Editing a nanobody against a bacterial acylphosphatase

The target is a bacterial acylphosphatase: MKAKILQINVIGRVQGVFFREYTRRTAQKLGITGWVKNCPDGSVELMASGTNEQLDALITWLYHGSPNAEVQKVFSKVISPEQTFHSFEITF

The starting binder is a nanobody of 116 residues: QVQLVESGGGLVQPRGSLRLSCAASGFTFSFYFMSWYRQAPGKEREMVSTIEPIFLDTNYSDSVKGRFTISRDNAKNTVYLHMNSLKPEDTAVYYCNALTYRSNPWGQGTQVTVSS

Predicted structure:
């Protein structure tokens, strides 16, 4: 098992544009587990577990975003793999 | 090792058509955006078209909208550029690449020459 976990923050016009729904579907198609949520500051946060290639593909997609989103920046960091996820879900 | 091999270029008359192909290897093709770029003599390389991997949404530069169509075949690890209504200003070396947040090597490209 070569999964790692990224904590990701997405900055831009990313709320109210179906961003979380598109992110969930993308992560599921890539085989990534974790979650995505809106933050009070207008950003979107993810926790994403996958292989290096899966996570690279997700980050590349996040810069694209949903059709009506305008993504300005994507920040990520590796976190300790103390969690397990069984699916990829929208959370609150 | 990422490899990208473009083919299908040639000499064509104005308003003609060509189909370019790009065979890809060394990565999981179905995970990534694939793009076509072109570089005319004395100019910077420019993006022509992109196709995203999940929802297959496509984008085109204004100069090629309505004339070019990007597509992909994941079973063959191949991306295509169908070029119609070709013009002399489409003359360039055409390259494909996968879009990642890290860089990939370029292939040799394929020359498209539209006579005037």

The site is a helical surface of the target, running from Y22 to L30 and from N52 to H64. The nanobody meets it with all three of its binding loops, CDR1, CDR2 and CDR3. Residues are numbered sequentially along each chain, with no antibody numbering scheme.

The structures and binding effects here all come from a prediction model, so they are plausible estimates and none has been measured. Each variant is compared with the parent sequence, meaning the best design up to that point.

We begin in CDR3 with Y101->R. The tyrosine lies against target D56 and I59 and has a backbone hydrogen bond with target T60. Predicted binding is improved. Arginine keeps the contacts with D56 and I59, though the hydrogen bond goes. Its long side chain can still pack, and its positive charge probably suits the acidic D56. R101 joins the parent sequence.

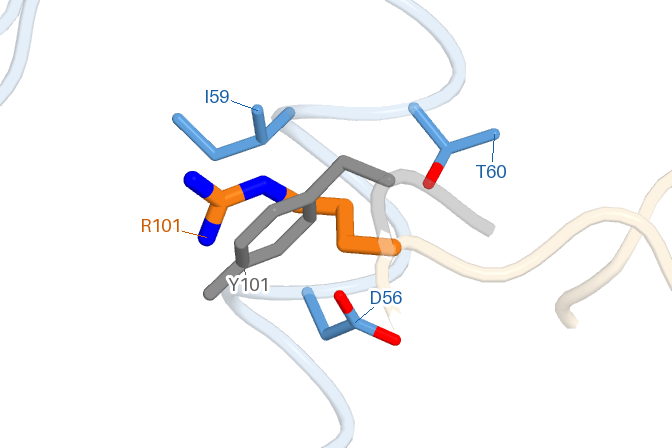
Y101->R beside target D56, I59 and T60, with the old side chain in gray, the new one in orange and target residues in blue. Each close-up shows one of several predicted models, with close polar atoms joined by dashes; some don't hold up in repeat predictions, and the text doesn't count them.

The next variant combines E52->N, I54->R and F55->M in CDR2. In the parent, E52 touches target W61, I54 rests on target T26 and K29, and F55 sits against target Y22, R25 and W61. Predicted binding is much weaker, and the model finds no convincing placement for the nanobody. An arginine near the positive K29 and the loss of an aromatic ring are both plausible causes.

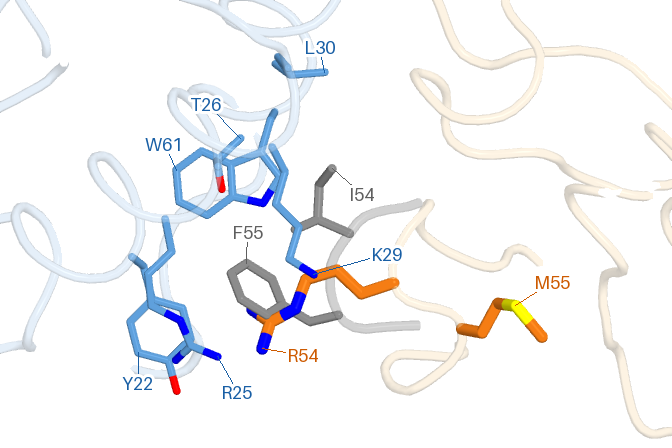
I54->R and F55->M, overlaid on the parent's pose, with target Y22, R25, T26, K29, L30 and W61.

Y32->G in CDR1 comes paired with R101->F. Y32 covers target E53 and A57, while R101 lies along target D56 and I59. The pair is predicted to be very damaging, leaving no reliable complex to inspect. Glycine removes a packing surface and loosens the loop, and phenylalanine removes the charge near D56, so either could be responsible.

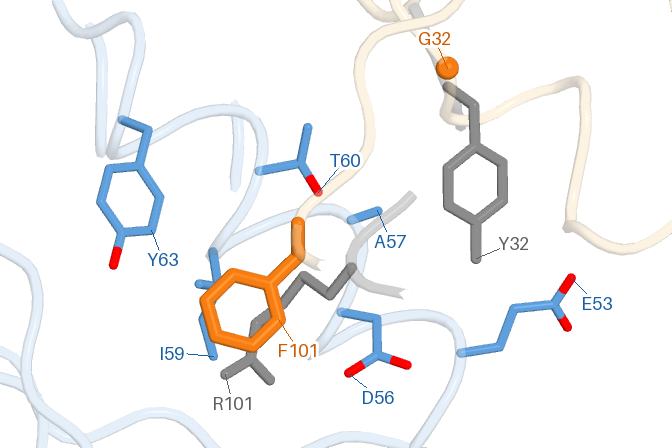
R101->F and Y32->G with target E53, D56, A57, I59, T60 and Y63.

E52->F and D57->S replace two acidic residues in CDR2, the first touching target W61 and the second just grazing target H64. Predicted binding is sharply reduced, and the docking becomes uncertain. Phenylalanine might seem a natural partner for tryptophan, but there may be too little room for another ring here. The serine's share is unknown.

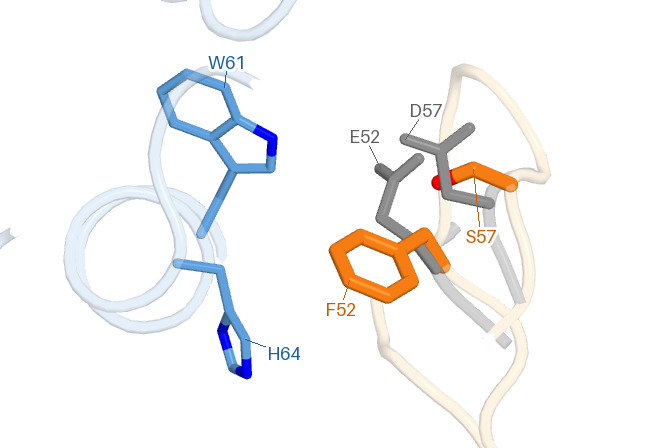
E52->F and D57->S near target W61 and H64.

Next come F27->L, Y32->F and L99->D. F27 only brushes target E53, Y32 packs against target E53 and A57, and L99, in CDR3, hardly reaches target T60. Predicted binding is essentially unchanged, so the parent stays. L27 remains peripheral, F32 adds a contact with target D56, and both D99 and R101 settle against T60. These extra contacts bring no net gain, though the result suggests that position 32 can manage without its hydroxyl.

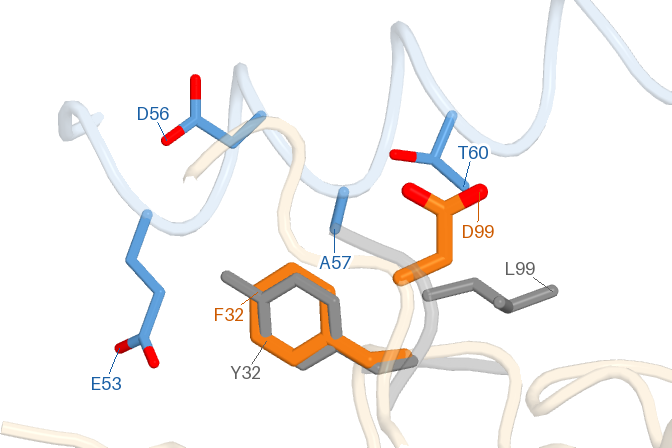
Y32->F and L99->D with target E53, D56, A57 and T60.

L99->V, on its own, shortens the side chain that skims target T60. The edit is predicted to be tolerated, with no clear gain, and is not kept. Valine makes the same faint contact, which fits a position that contributes little to the interface.

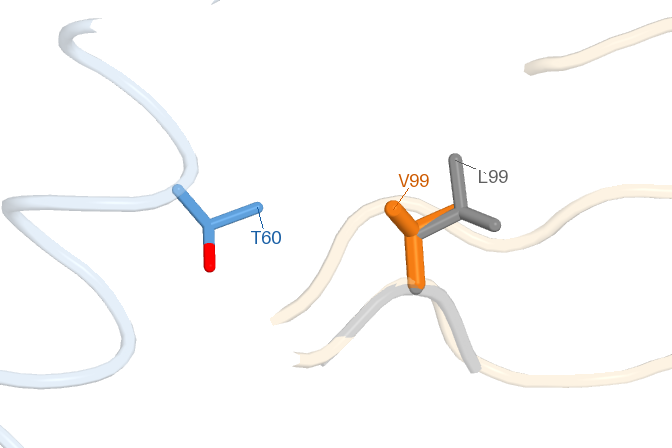
L99->V next to target T60.

In CDR1, T28->F is tried with F31->Q. T28 makes hydrogen bonds to target E53, including through the backbone, and F31 nestles among target L30, E53, Q54 and A57. These edits are predicted to weaken binding severely, and no dependable pose emerges. One removes a hydrogen-bonding hydroxyl and the other puts a polar amide against a partly greasy patch, and both may be costly.

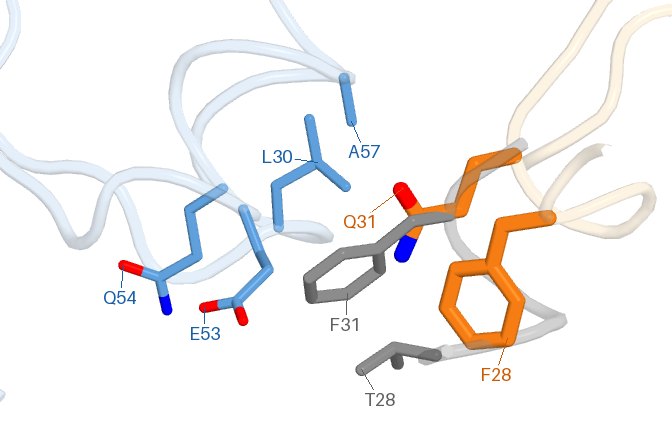
F31->Q and T28->F with target L30, E53, Q54 and A57.

F33->Y adds a single hydroxyl to a CDR1 ring that packs against target T60, W61 and H64. Predicted binding is greatly reduced. The tyrosine holds on to H64 but loses T60 and W61. The likely reading is a snug fit, where even one extra polar atom pushes the ring out of place.

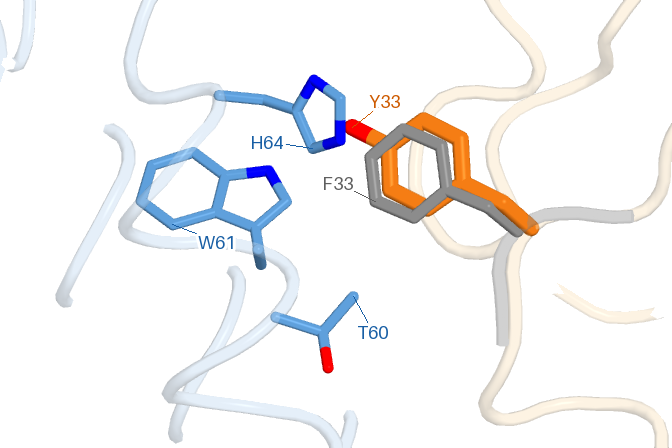
F33->Y with target T60, W61 and H64.

F55->D exchanges the CDR2 ring lying against target Y22, R25 and W61 for a short acid. This is predicted to be highly damaging, and the model cannot settle on a binding mode. Aspartate could in principle pair with R25, but that apparently cannot replace the broad nonpolar contact a phenylalanine makes with aromatic neighbors.

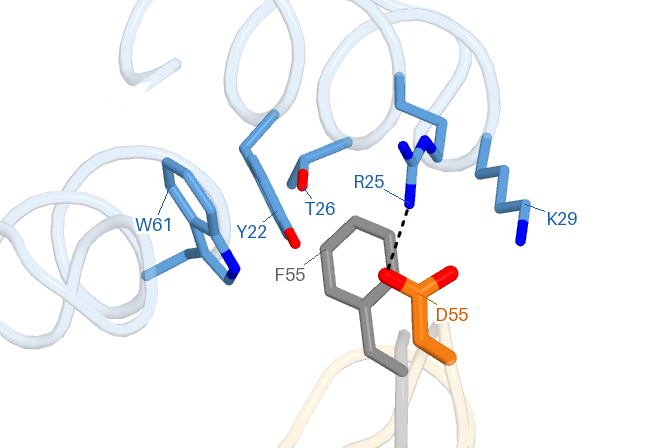
F55->D with target Y22, R25, T26, K29 and W61.

Another variant joins F27->L, at the fringe near target E53, with F33->A, at the contact with target T60, W61 and H64. Predicted binding is far weaker, with no trustworthy pose. Since L27 appeared earlier in a tolerated variant, the alanine is the likelier cause. A methyl group would leave most of the ring's space empty.

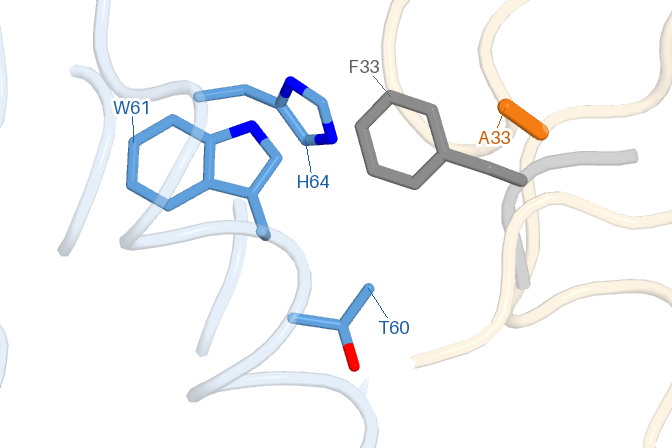
F33->A with target T60, W61 and H64.

F33->R puts a long, charged side chain in place of that same ring on target T60, W61 and H64. It is predicted to weaken binding drastically, and again no well-defined complex forms. Burying a charge against this largely uncharged patch is probably expensive, and the flexible chain is a poor copy of the ring's shape.

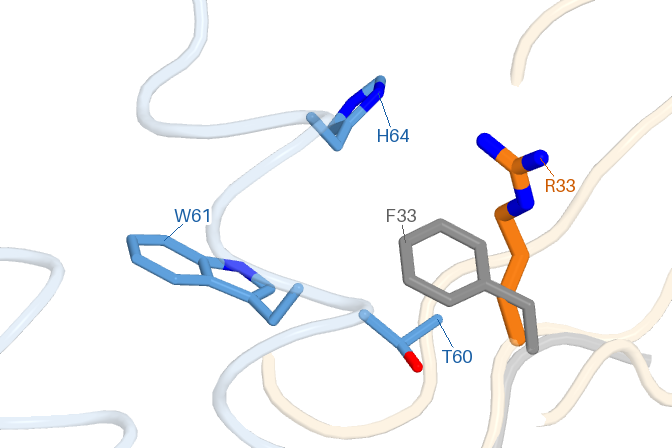
F33->R with target T60, W61 and H64.

F31->V, I54->Q and L99->N touch all three loops. F31 contacts target L30, E53, Q54 and A57, I54 leans on target T26 and K29, and L99 is only just within reach of target T60. Predicted binding is heavily reduced, and the nanobody's placement is unclear. Position 99 has accepted other residues, so lost hydrophobic packing at 31, 54 or both is the more probable explanation.

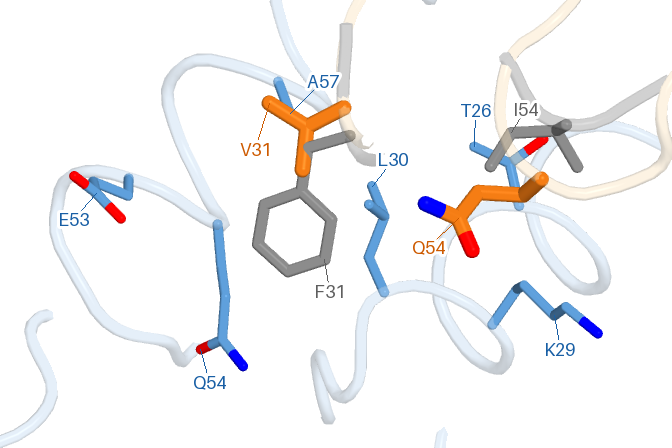
F31->V and I54->Q with target T26, K29, L30, E53, Q54 and A57.

Now Y32->F, D57->S and L99->N appear together. Y32 rests on target E53 and A57, while D57 and L99 make glancing contacts with target H64 and T60, respectively. Predicted binding is stronger, and all three edits enter the parent sequence. F32 again picks up target D56, and S57 and N99 stay marginal. The binder's R102 now packs against target N52 and D56, although it also approaches the like-charged target K4. Closer packing around D56 may help, but F32 was also in a neutral variant, so no single edit can take the credit.

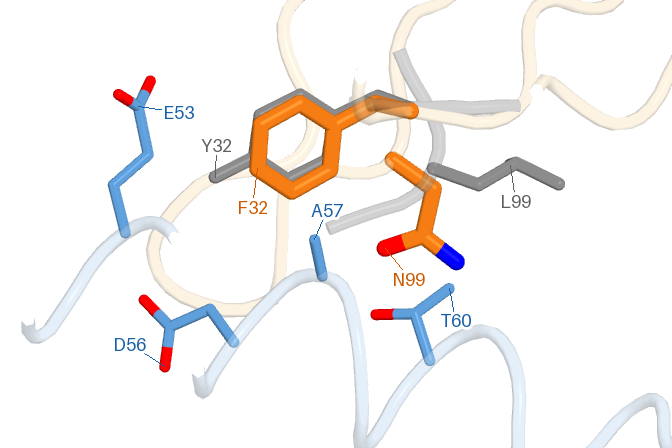
Y32->F and L99->N with target E53, D56, A57 and T60.

On this parent, T28->Y, F32->N and R101->G are tried as a set. T28 hydrogen bonds to target E53, F32 covers target E53, D56 and A57, and R101 contacts target D56 and I59. The set is predicted to be severely damaging and yields no credible pose. All three residues grip the same helix, so the variant probably removes too much support at once.

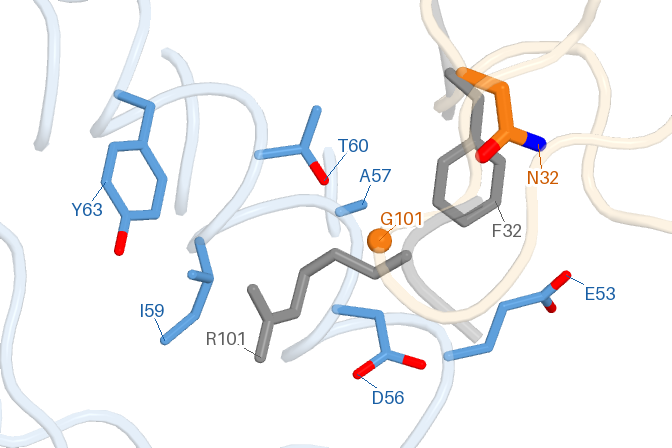
R101->G and F32->N, overlaid on the parent's pose, with target E53, D56, A57, I59, T60 and Y63.

R102->Y changes the CDR3 arginine that forms a salt bridge with target D56, packs on it and on target N52, and sits near target K4. Predicted binding is reduced. Tyrosine still touches D56, and R101 gains a backbone hydrogen bond to it, but the salt bridge and the N52 contact are gone. Those appear to be worth more than relief from any repulsion by K4.

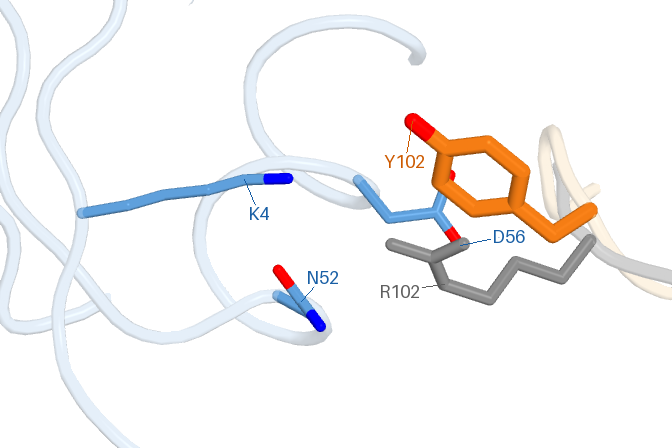
R102->Y with target K4, N52 and D56.

F33->Y returns alongside E52->I. F33 packs against target T60, W61 and H64, and E52 by now only grazes target W61 and H64. Predicted binding is much weaker. Y33 reaches T60 and H64 but again misses W61, and I52 makes no lasting contact with the target. The tyrosine was very costly on its own in an earlier parent, so it may account for this result too.

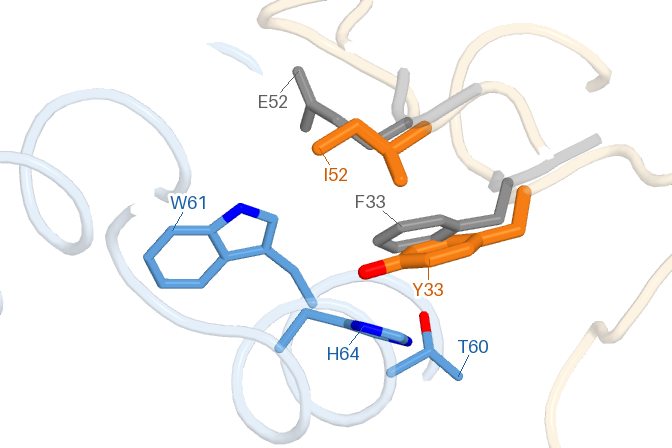
F33->Y and E52->I with target T60, W61 and H64.

F31->L is paired with F32->Y, which restores the starting residue. F31 sits among target L30, E53, Q54 and A57, and F32 lies over target E53, D56 and A57. The pair is predicted to weaken binding greatly, and the pose becomes unreliable. Earlier parents docked with Y32, which points toward the leucine. Hydrophobic character alone may not be enough at 31 without a broad, flat ring.

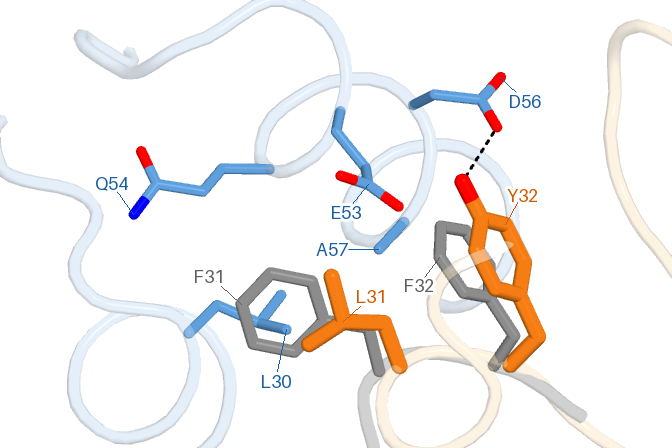
F31->L and F32->Y with target L30, E53, Q54, D56 and A57.

In CDR2, E52->D comes with L56->G. E52 lightly touches target W61 and H64, while the binder's L56 has no consistent contact. The combination is predicted to be advantageous and becomes the parent sequence. D52 forms a hydrogen bond with W61, G56 still makes no steady contact, and F33 lets go of target T60. The shorter acid may be better placed to accept a bond from the tryptophan's ring NH, and glycine may ease the loop's turn, but their effects cannot be separated.

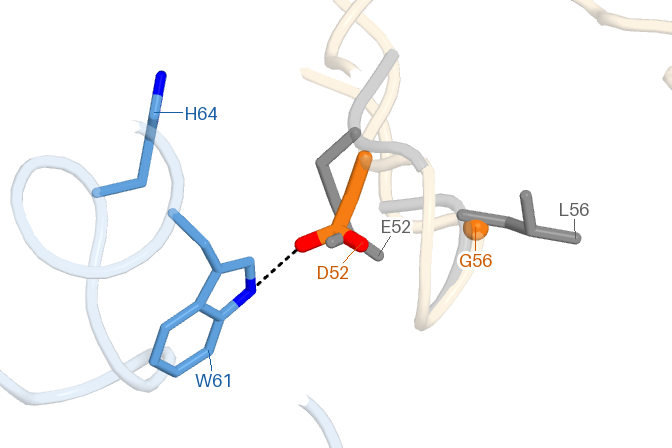
E52->D and L56->G near target W61 and H64.

D52->W replaces the aspartate bonded to target W61 with a bulky aromatic residue. Predicted binding is reduced by a wide margin. The new tryptophan packs against target H64, and the bond to W61 disappears. This suggests that a compact hydrogen-bond acceptor serves this position better than added surface.

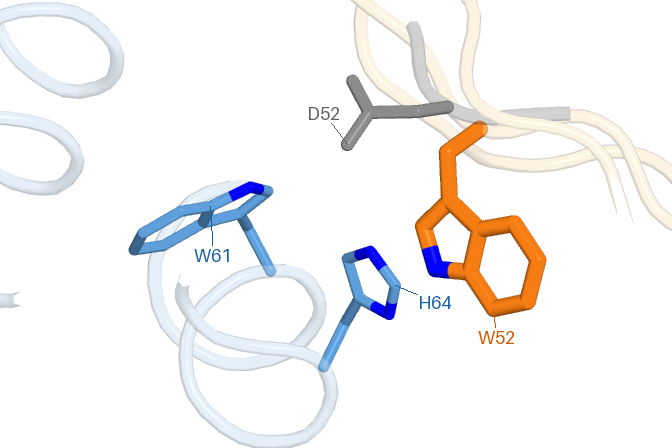
D52->W with target W61 and H64.

The best design overall carries Y32->F, E52->D, L56->G, D57->S, L99->N and Y101->R. Its predicted binding is much stronger than that of the starting nanobody, and its interface is modelled with confidence, with both R101 and R102 forming salt bridges to target D56.

Its sequence is: QVQLVESGGGLVQPRGSLRLSCAASGFTFSFFFMSWYRQAPGKEREMVSTIDPIFGSTNYSDSVKGRFTISRDNAKNTVYLHMNSLKPEDTAVYYCNANTRRSNPWGQGTQVTVSS

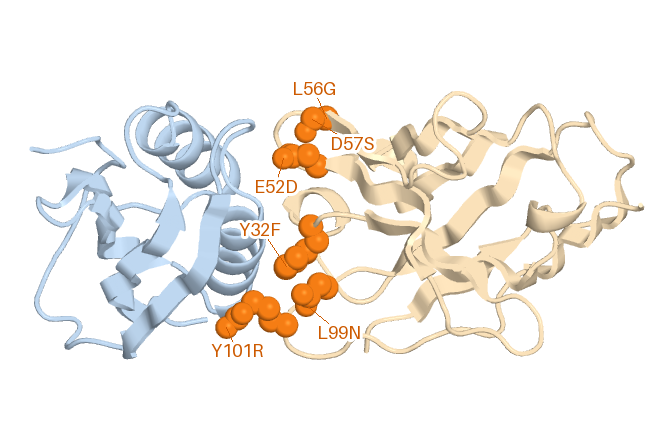
The whole final complex, with the target in pale blue, the binder in pale orange and side chains that differ from the start as orange spheres.

Against this target, the predictions favor an aromatic core bordered by well-placed polar contacts. Single edits give the clearest support to the binder's F33, against target W61 and H64, and F55, against target Y22, R25 and W61. They also favor arginines at binder positions 101 and 102 beside target D56, and a small acceptor such as aspartate at 52, facing W61.

Combined edits give less direct reasons to keep the binder's F31 on the patch around target L30 and A57, an aromatic ring at 32, a nonpolar I54 along target T26, K29 and L30, and T28 hydrogen bonded to target E53. Binder positions 27, 56, 57 and 99 look more forgiving. The predictions argue against shrinking or charging the core rings, adding even a hydroxyl at 33, placing a bulky hydrophobic residue at 52, and giving up the positive charge that faces target D56.